# Editing a minibinder against a Caballeronia DUF1488 protein

The target was a DUF1488 domain-containing protein from Caballeronia.

Target sequence: MTFCQIMTSKPEINANISADSASVSFIALSRNNAIQCIITRKALEQCFWVPAGASDARLLKALLDGYERISARAHRKFLAHPASSIRLDVIDFAS

Starting minibinder: SPRERKRAFIREAREVLREIRRKGGDREKLRRYARQLRLILNALKNQPPSRNTLRQLRQMIERIARRVRAQ

Backbone model:
Amino acid sequence: MTFCQIMTSKPEINANISADSASVSFIALSRNNAIQCIITRKALEQCFWVPAGASDARLLKALLDGYERISARAHRKFLAHPASSIRLDVIDFAS
Amino acid sequence: SPRERKRAFIREAREVLREIRRKGGDREKLRRYARQLRLILNALKNQPPSRNTLRQLRQMIERIARRVRAQ
């Protein structure tokens, strides 16, 4: 219980890893929207410092650690192309 | 009905916000929970979310409620 301080500094999200472990679904909360999102494992590995083949727990940690950046990108994509679900892949984080 | 479920979720989120106002303990953590609940409330009020989105928002409210009540 005492180690929960780091976990409680992040937003509470309801993230679900796909059956094939290739993607993670979650809700991105913005000021006016709750956006259904899917982020690929490859995006987390290539853009959020996840080692290739990392555990599901490591993927979730990366999502939580990068939540602000990931949610901001999802929000921008949603505003440009409103949809019931927003998919984020490597291309969405390449500069 | 979807409208009745949405109203129940709003009512539950507002109740947890009231609990936070009365709760002692780690005020920074409680303030972050309150901000997240307000974001959820705004989303519920501003657009009709899909059934899947409503289910996930309810689960988030329930998780936050458990954390507040455990503190």
């Amino acid at each position: 219980m005492t180690f929960c301080q780091i976990m409680t500094s992040k937003p509470e999200i309801n993230a679900n890893i796909s059956a094939d472990s290739a993607s993670v679904s979650f809700i991105a909360l913005s000021r006016n929207n709750a956006i259904q999102c899917i982020i690929t494992r490859k995006a987390l590995e290539q853009c959020f410092w996840v080692p290739a083949g990392a555990s599901d727990a490591r993927l979730l940690k990366a999502l939580l650690d990068g939540y602000e950046r990931i949610s901001a990108r999802a929000h921008r994509k949603f505003l440009a192309h409103p949809a019931s679900s927003i998919r984020l892949d490597v291309i969405d984080f390449a500069s | 009905s979807p409208r009745e479920r949405k109203r129940a979720f709003i009512r539950e989120a507002r109740e947890v916000l009231r609990e936070i106002r009365r709760k002692g303990g780690d005020r920074e953590k409680l303030r972050r929970y309150a901000r997240q609940l307000r974001l959820i409330l705004n989303a519920l009020k501003n657009q009709p979310p899909s059934r899947n989105t409503l289910r996930q928002l309810r689960q988030m409210i329930e998780r936050i409620a458990r954390r507040v009540r455990a503190q």

All structures and binding outcomes described here were computed, not measured.

## Helices 2 and 3 around target Glu12

In step 1, for the binder edits p.Arg32His, p.Gln36Tyr and p.Ile40Trp, predicted binding was lower. On helix 2, Arg32 had grazed target Ser9, Ile40 had rested on target Leu29, and Gln36 had lain against target Pro11 and Glu12, hydrogen-bonding to the latter's backbone. The variant could not be placed reliably. Larger rings may have crowded this surface, though no single edit could be blamed.

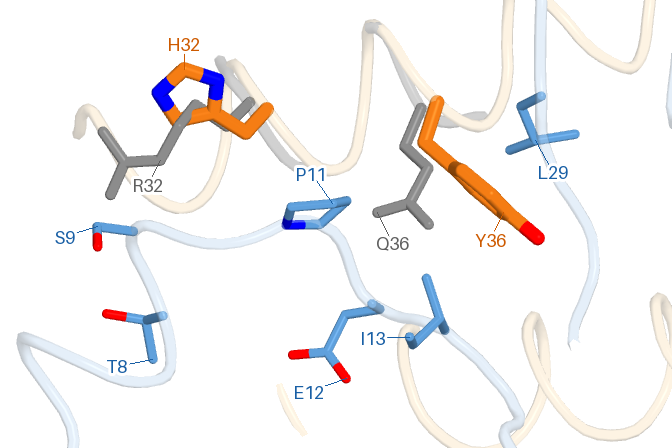
Edits p.Gln36Tyr and p.Arg32His overlaid on the earlier pose near target Ser9, Pro11 and Glu12, with old side chains gray, new ones orange and target residues blue. Throughout, dashed lines are the polar contacts of just the one model drawn; the text follows the consensus of the predictions, so the two can differ.

In step 2, the predicted effect of p.Arg32Gln and p.Arg63Lys on binding was neutral. Gln32 settled against target Ser9. On helix 3, Lys63 exchanged arginine's salt bridge with target Glu12 for packing there and a hydrogen bond to the target Ile13 backbone. Gains and losses perhaps balanced, and the starting design remained the running best.

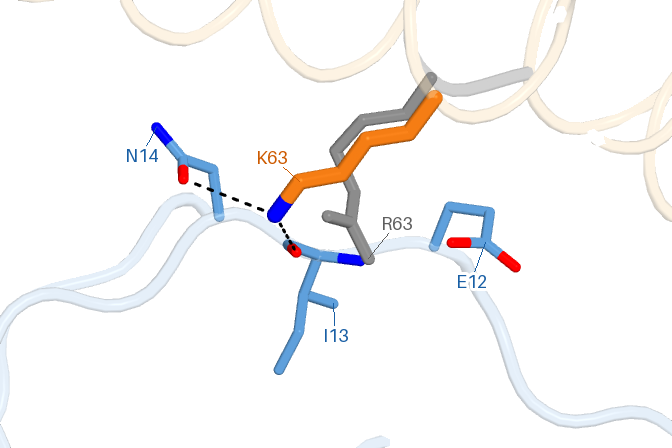
Edit p.Arg63Lys beside target Glu12, Ile13 and Asn14.

In step 3, the model suggested that p.Ala65Leu left affinity lower than before. Ala65, on helix 3, had made no lasting target contact, yet the variant had no dependable pose. The contacts did not explain this result.

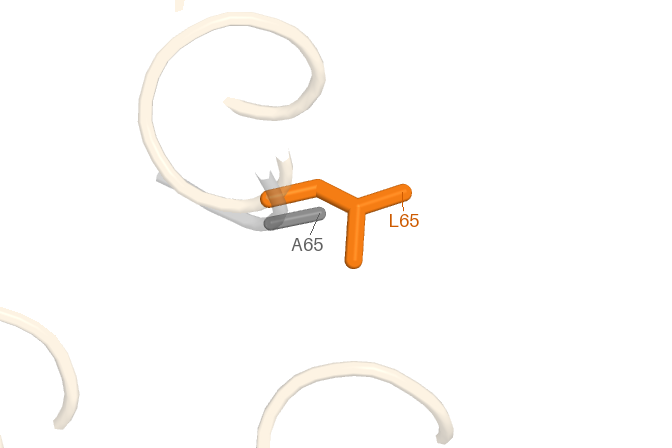
Edit p.Ala65Leu, with no target residue near enough to draw.

In step 4, with p.Leu39Gln and p.Arg63Glu, recognition of the target was expected to deteriorate. Leu39 on helix 2 had packed against target Leu29, and Arg63 had paired with target Glu12; the variant's placement was uncertain. Repulsion between two glutamates was a plausible cause, but the edits were not separated.

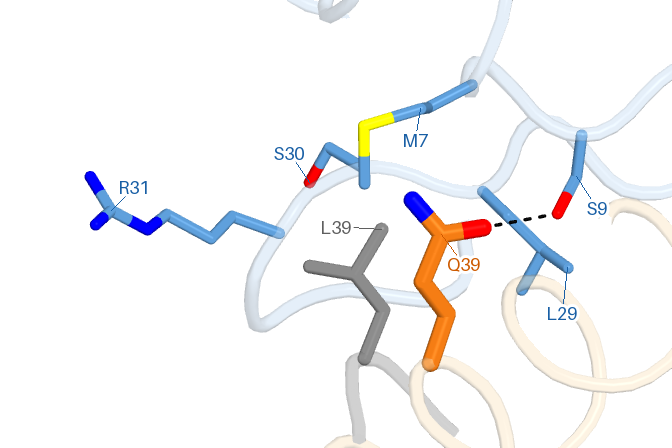
Edit p.Leu39Gln near target Leu29, Ser30 and Arg31.

In step 5, the computed outcome of p.Thr53Ile and p.Arg63Lys was a more stable complex. Like the threonine before it, Ile53 on helix 3 only brushed target Ile27, Ala34 and Gln36. Lys63 gave up the salt bridge but lay against target Glu12, hydrogen-bonding to target Asn14 and the Ile13 backbone. Since lysine had appeared in a neutral pair, the more hydrophobic Ile53 may have mattered, alone or with it. Both edits entered the running best.

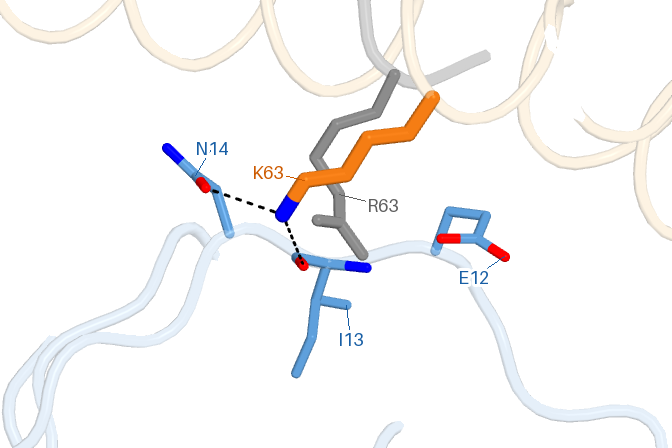
Edit p.Arg63Lys with target Glu12, Ile13 and Asn14.

## The binder loop and its flanking helices

In step 6, the modelled interaction between the target and the p.Glu28Arg, p.Gln47Leu and p.Leu57Glu variant suffered greatly. Glu28 on helix 2 had lacked a steady partner, loop residue Gln47 had hydrogen-bonded to target Asn33 and the Ala34 backbone, and Leu57 on helix 3 had covered that alanine. No reliable pose emerged. Putting a charge against a nonpolar side chain may have been costly.

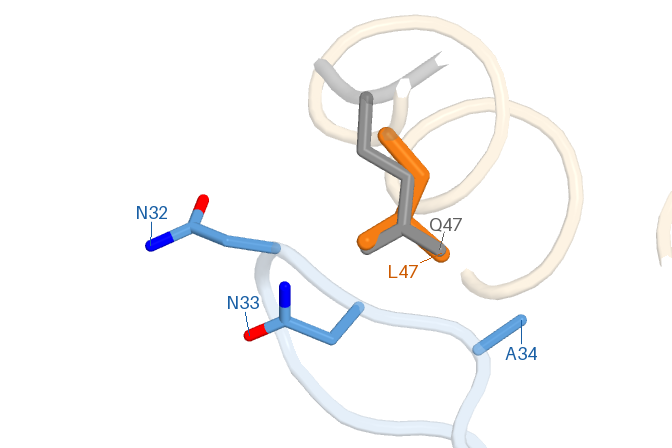
Edit p.Gln47Leu overlaid on the earlier pose near target Asn32, Asn33 and Ala34.

In step 7, for p.Gln36Thr, predicted binding held steady. The shorter threonine kept glutamine's contacts with target Pro11 and Glu12, including the backbone hydrogen bond. Binder Arg32 gained a salt bridge to target Glu12 and binder Arg35 met target Ser9, perhaps offsetting contacts lost by binder Gln59, Met60 and Ile64. The edit was not kept.

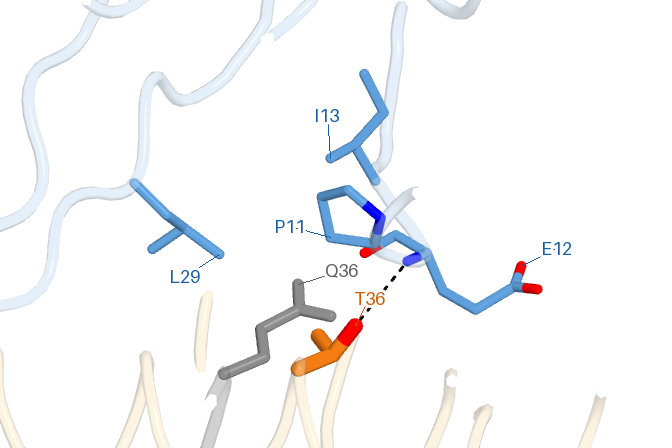
Edit p.Gln36Thr beside target Pro11 and Glu12.

In step 8, the predicted effect of p.Tyr33His and p.Gln47Leu on binding was strongly detrimental. Tyr33 on helix 2 had only skimmed target Glu12, whereas Gln47 had bonded to target Asn33 and Ala34. The variant could not be positioned with confidence. Leu47 had now accompanied two large setbacks, suggesting a poor fit beside the target's polar asparagines, although it was never tested alone.

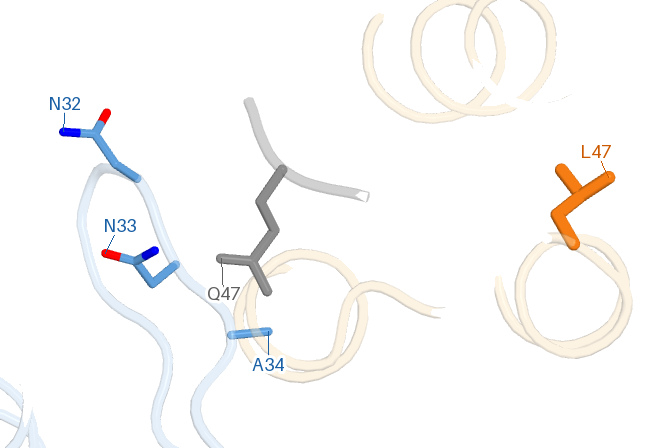
Edit p.Gln47Leu superimposed on the earlier pose beside target Asn33 and Ala34.

In step 9, the model suggested that p.Gln56Leu lowered affinity. Gln56 on helix 3 had both packed against target Ile27 and hydrogen-bonded to target Gln36. Leucine could offer packing but no side-chain hydrogen bond, which may explain why no convincing pose was found.

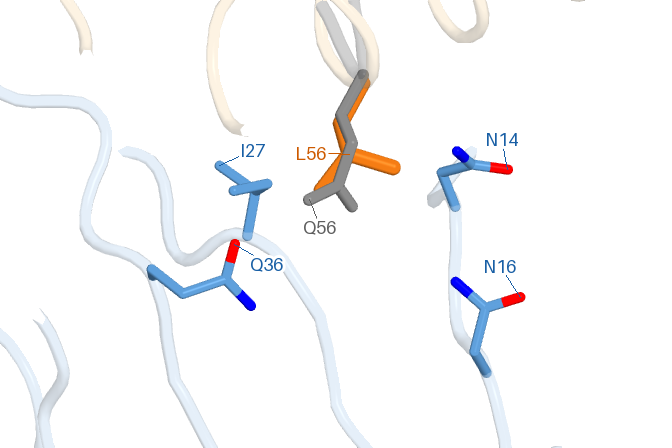
Edit p.Gln56Leu overlaid on the earlier pose near target Ile27 and Gln36.

In step 10, with p.Leu39Pro, recognition was expected to continue essentially unaltered. Despite its tendency to disturb helices, proline maintained the contact with target Leu29. Binder Gln36 let go of target Glu12, and binder Ile40 of target Leu29, while binder Arg32 and Asn42 reached target Thr8 and Asn32, respectively. These shifts may have cancelled out, and the edit was set aside.

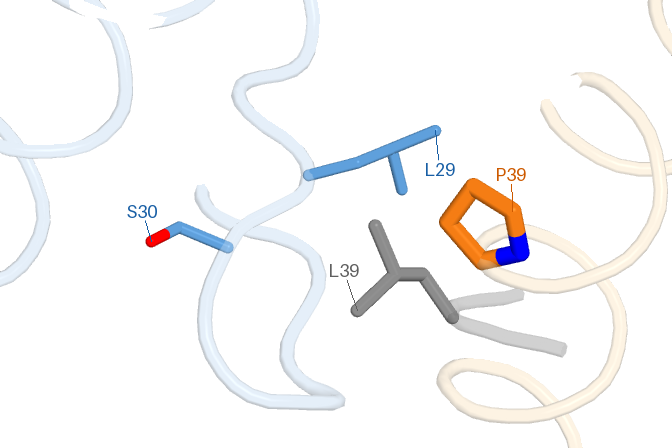
Edit p.Leu39Pro beside target Leu29 and Ser30.

In step 11, the computed outcome of p.Lys29Arg, p.Tyr33Phe and p.Gln36Ser was a complex of similar stability. The pose, however, changed. Phe33 grazed target Asn32 instead of Glu12, and Ser36 left target Pro11 and Glu12 for Asn33 and Ala34, bonding to the alanine's backbone. Binder position 29 still lacked a steady partner. The running best stood.

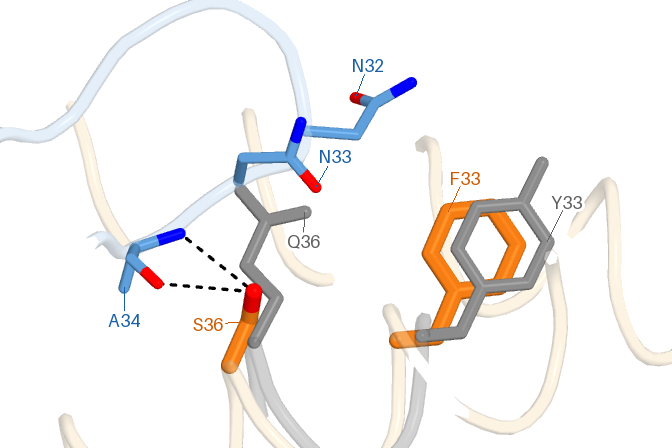
Edits p.Gln36Ser and p.Tyr33Phe near target Asn32, Asn33 and Ala34, with the old binder overlaid on the new pose.

In step 12, the modelled interaction between the target and the p.Lys29Val, p.Gln56Arg and p.Lys63Asn variant suffered badly. Lys29 had made no stable contact, but Gln56 had engaged target Ile27 and Gln36, and Lys63 had spanned target Glu12 to Asn14. Arginine may have been too long and asparagine too short, though there was no trustworthy pose to check.

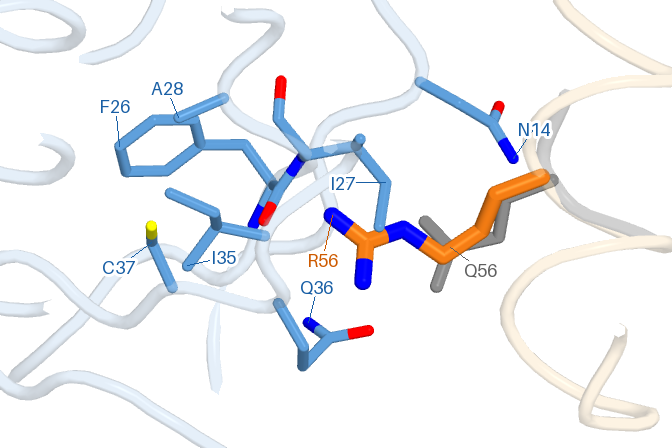
Edit p.Gln56Arg overlaid on the earlier pose near target Ile27 and Gln36.

In step 13, for p.Leu39Phe, p.Ala43Phe and p.Gln59Asn, predicted binding was far lower. Leu39 had met target Leu29, Ala43 on helix 2 had nestled against target Asn33 and Ala34, and Gln59 on helix 3 had hydrogen-bonded to target Asn14. The new arrangement was unresolved. The rings may have lacked room, or the shortened amide may have lacked reach.

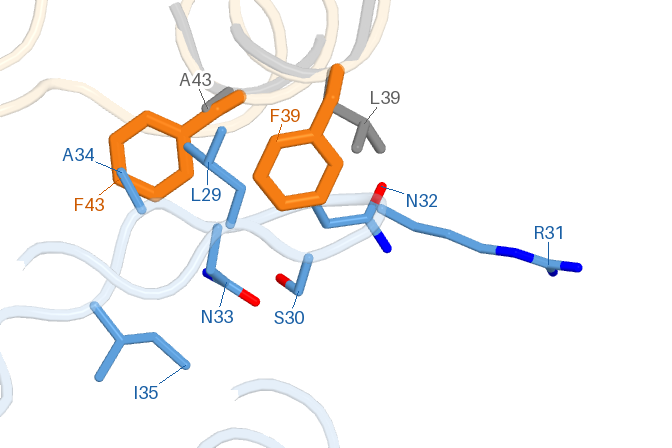
Edits p.Leu39Phe and p.Ala43Phe overlaid on the earlier pose near target Leu29, Asn33 and Ala34.

In step 14, the predicted effect of p.Pro49Leu on binding was favorable. The loop proline had made no steady contact, whereas leucine lightly touched target Ala34, and binder Ile53 now packed against target Ile27. Releasing proline's backbone constraint may have helped helix 3 settle onto this nonpolar patch. The edit joined the running best.

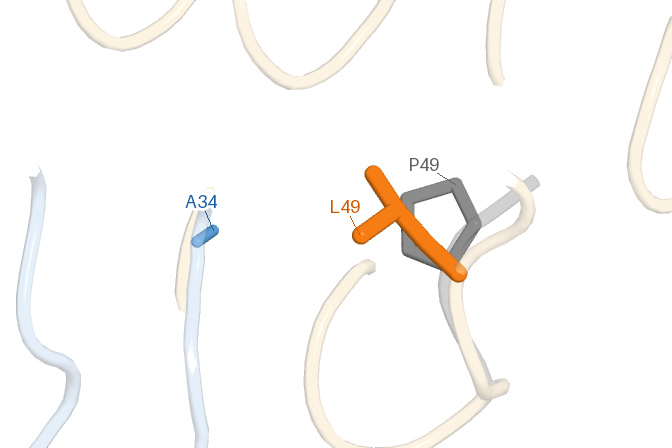
Edit p.Pro49Leu beside target Ala34.

## The target's Glu12 loop and neighboring strands

In step 15, the model suggested that p.Lys63Arg left affinity about where it was. Arginine kept the hydrogen bond to target Asn14, restored the salt bridge to target Glu12 and bonded to the Ile13 backbone, while binder Leu39 lost contact with target Arg31. Either long, positive side chain appeared to suit this site. Lysine was retained.

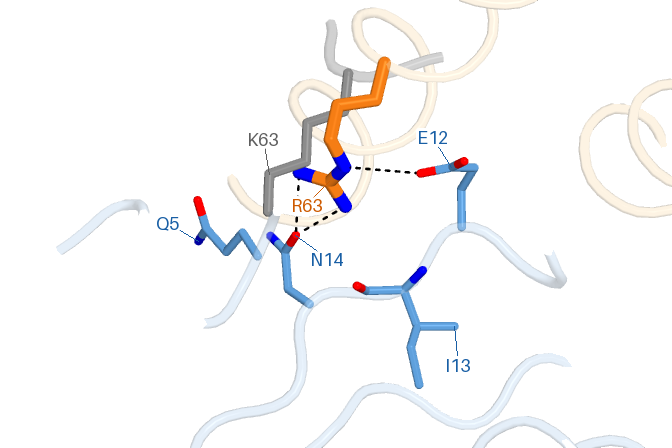
Edit p.Lys63Arg beside target Glu12, Ile13 and Asn14.

In step 16, with p.Gln36Thr and p.Gln47Ala, recognition was expected to improve. Thr36 lost glutamine's hold on target Glu12 and merely brushed Pro11. Ala47 rested on target Asn33 without the former hydrogen bonds. Binder Ile53 gained packing against target Ala34, while binder Leu39 and Met60 parted from target Arg31 and Leu29, respectively. These changes, mostly losses, did not readily explain the improvement. Both edits were carried forward.

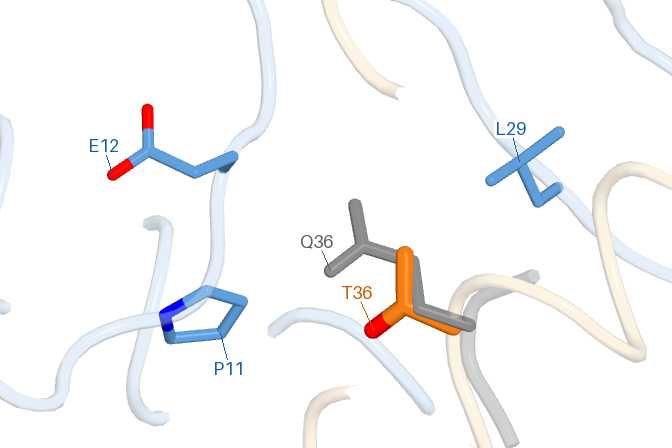
Edit p.Gln36Thr near target Pro11, Glu12 and Leu29.

In step 17, the computed outcome of p.Tyr33Asp and p.Leu57Gly was a much less stable complex. Tyr33 had no steady contact in the running best, but Leu57 had covered target Ala34. No credible pose resulted. Glycine probably removed that packing and weakened helix 3, while aspartate may have been unwelcome near target Glu12.

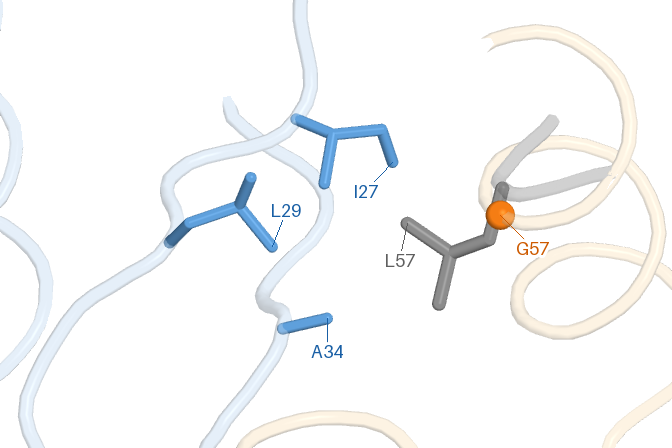
Edit p.Leu57Gly overlaid on the earlier pose near target Ile27, Leu29 and Ala34.

In step 18, the modelled interaction between the target and the p.Arg5Met, p.Glu19Met and p.Leu39Gln variant benefited. Positions 5 and 19, on helix 1, made no steady target contact before or after, and Gln39 lay against target Leu29 as leucine had. The contacts left the gain unexplained, but glutamine's acceptance here pointed toward p.Arg63Glu as the difficulty in step 4. All three edits were kept.

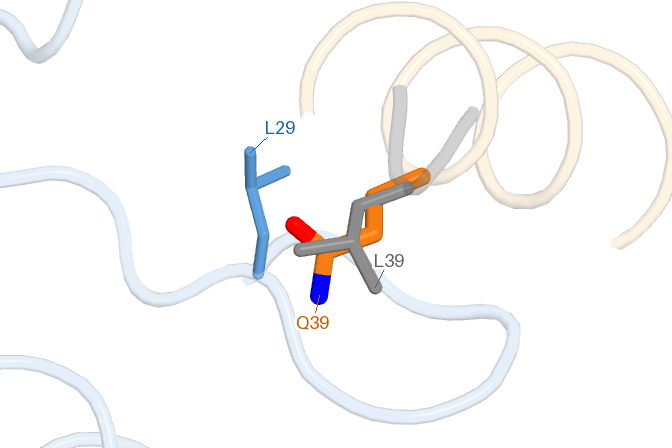
Edit p.Leu39Gln beside target Leu29.

## The whole interface

The best design came from step 18, with predicted binding far better than at the start. It carried p.Arg5Met, p.Glu19Met, p.Gln36Thr, p.Leu39Gln, p.Gln47Ala, p.Pro49Leu, p.Thr53Ile and p.Arg63Lys.

Final sequence: SPREMKRAFIREAREVLRMIRRKGGDREKLRRYARTLRQILNALKNAPLSRNILRQLRQMIEKIARRVRAQ

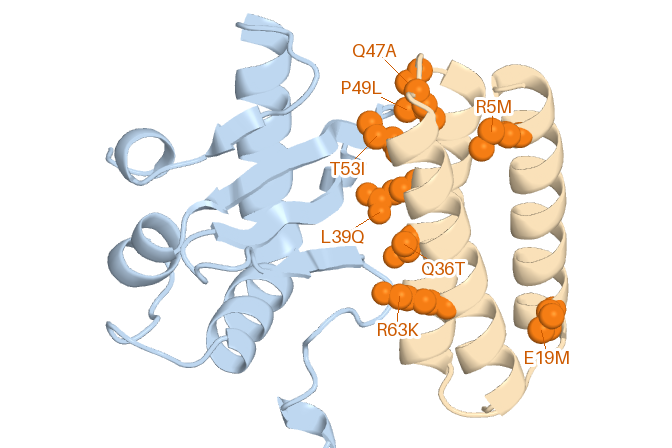
The final complex, with the target pale blue, the binder pale orange and side chains changed from the start as orange spheres.

The predictions favored a nonpolar center with polar edges. On helix 3, Ile53 and Leu57 covered target Ile27 and Ala34, Gln56 and Gln59 offered amides to target Gln36 and Asn14, and lysine or arginine at position 63 faced target Glu12. In the binder loop, the predictions favored leucine at 49 and, together with Thr36, alanine at 47. On helix 2, small Ala43 fitted against target Asn33 and Ala34, while Ile40 shared target Leu29 with position 39, which accepted leucine, proline or, in the final setting, glutamine.

The predictions disfavored leucine at binder positions 56 and 65. Less certainly, because the edits came in groups, they argued against aromatic rings at 36, 39, 40 and 43, leucine at 47, arginine at 56, glutamate or glycine at 57, and an acidic or short side chain at 63.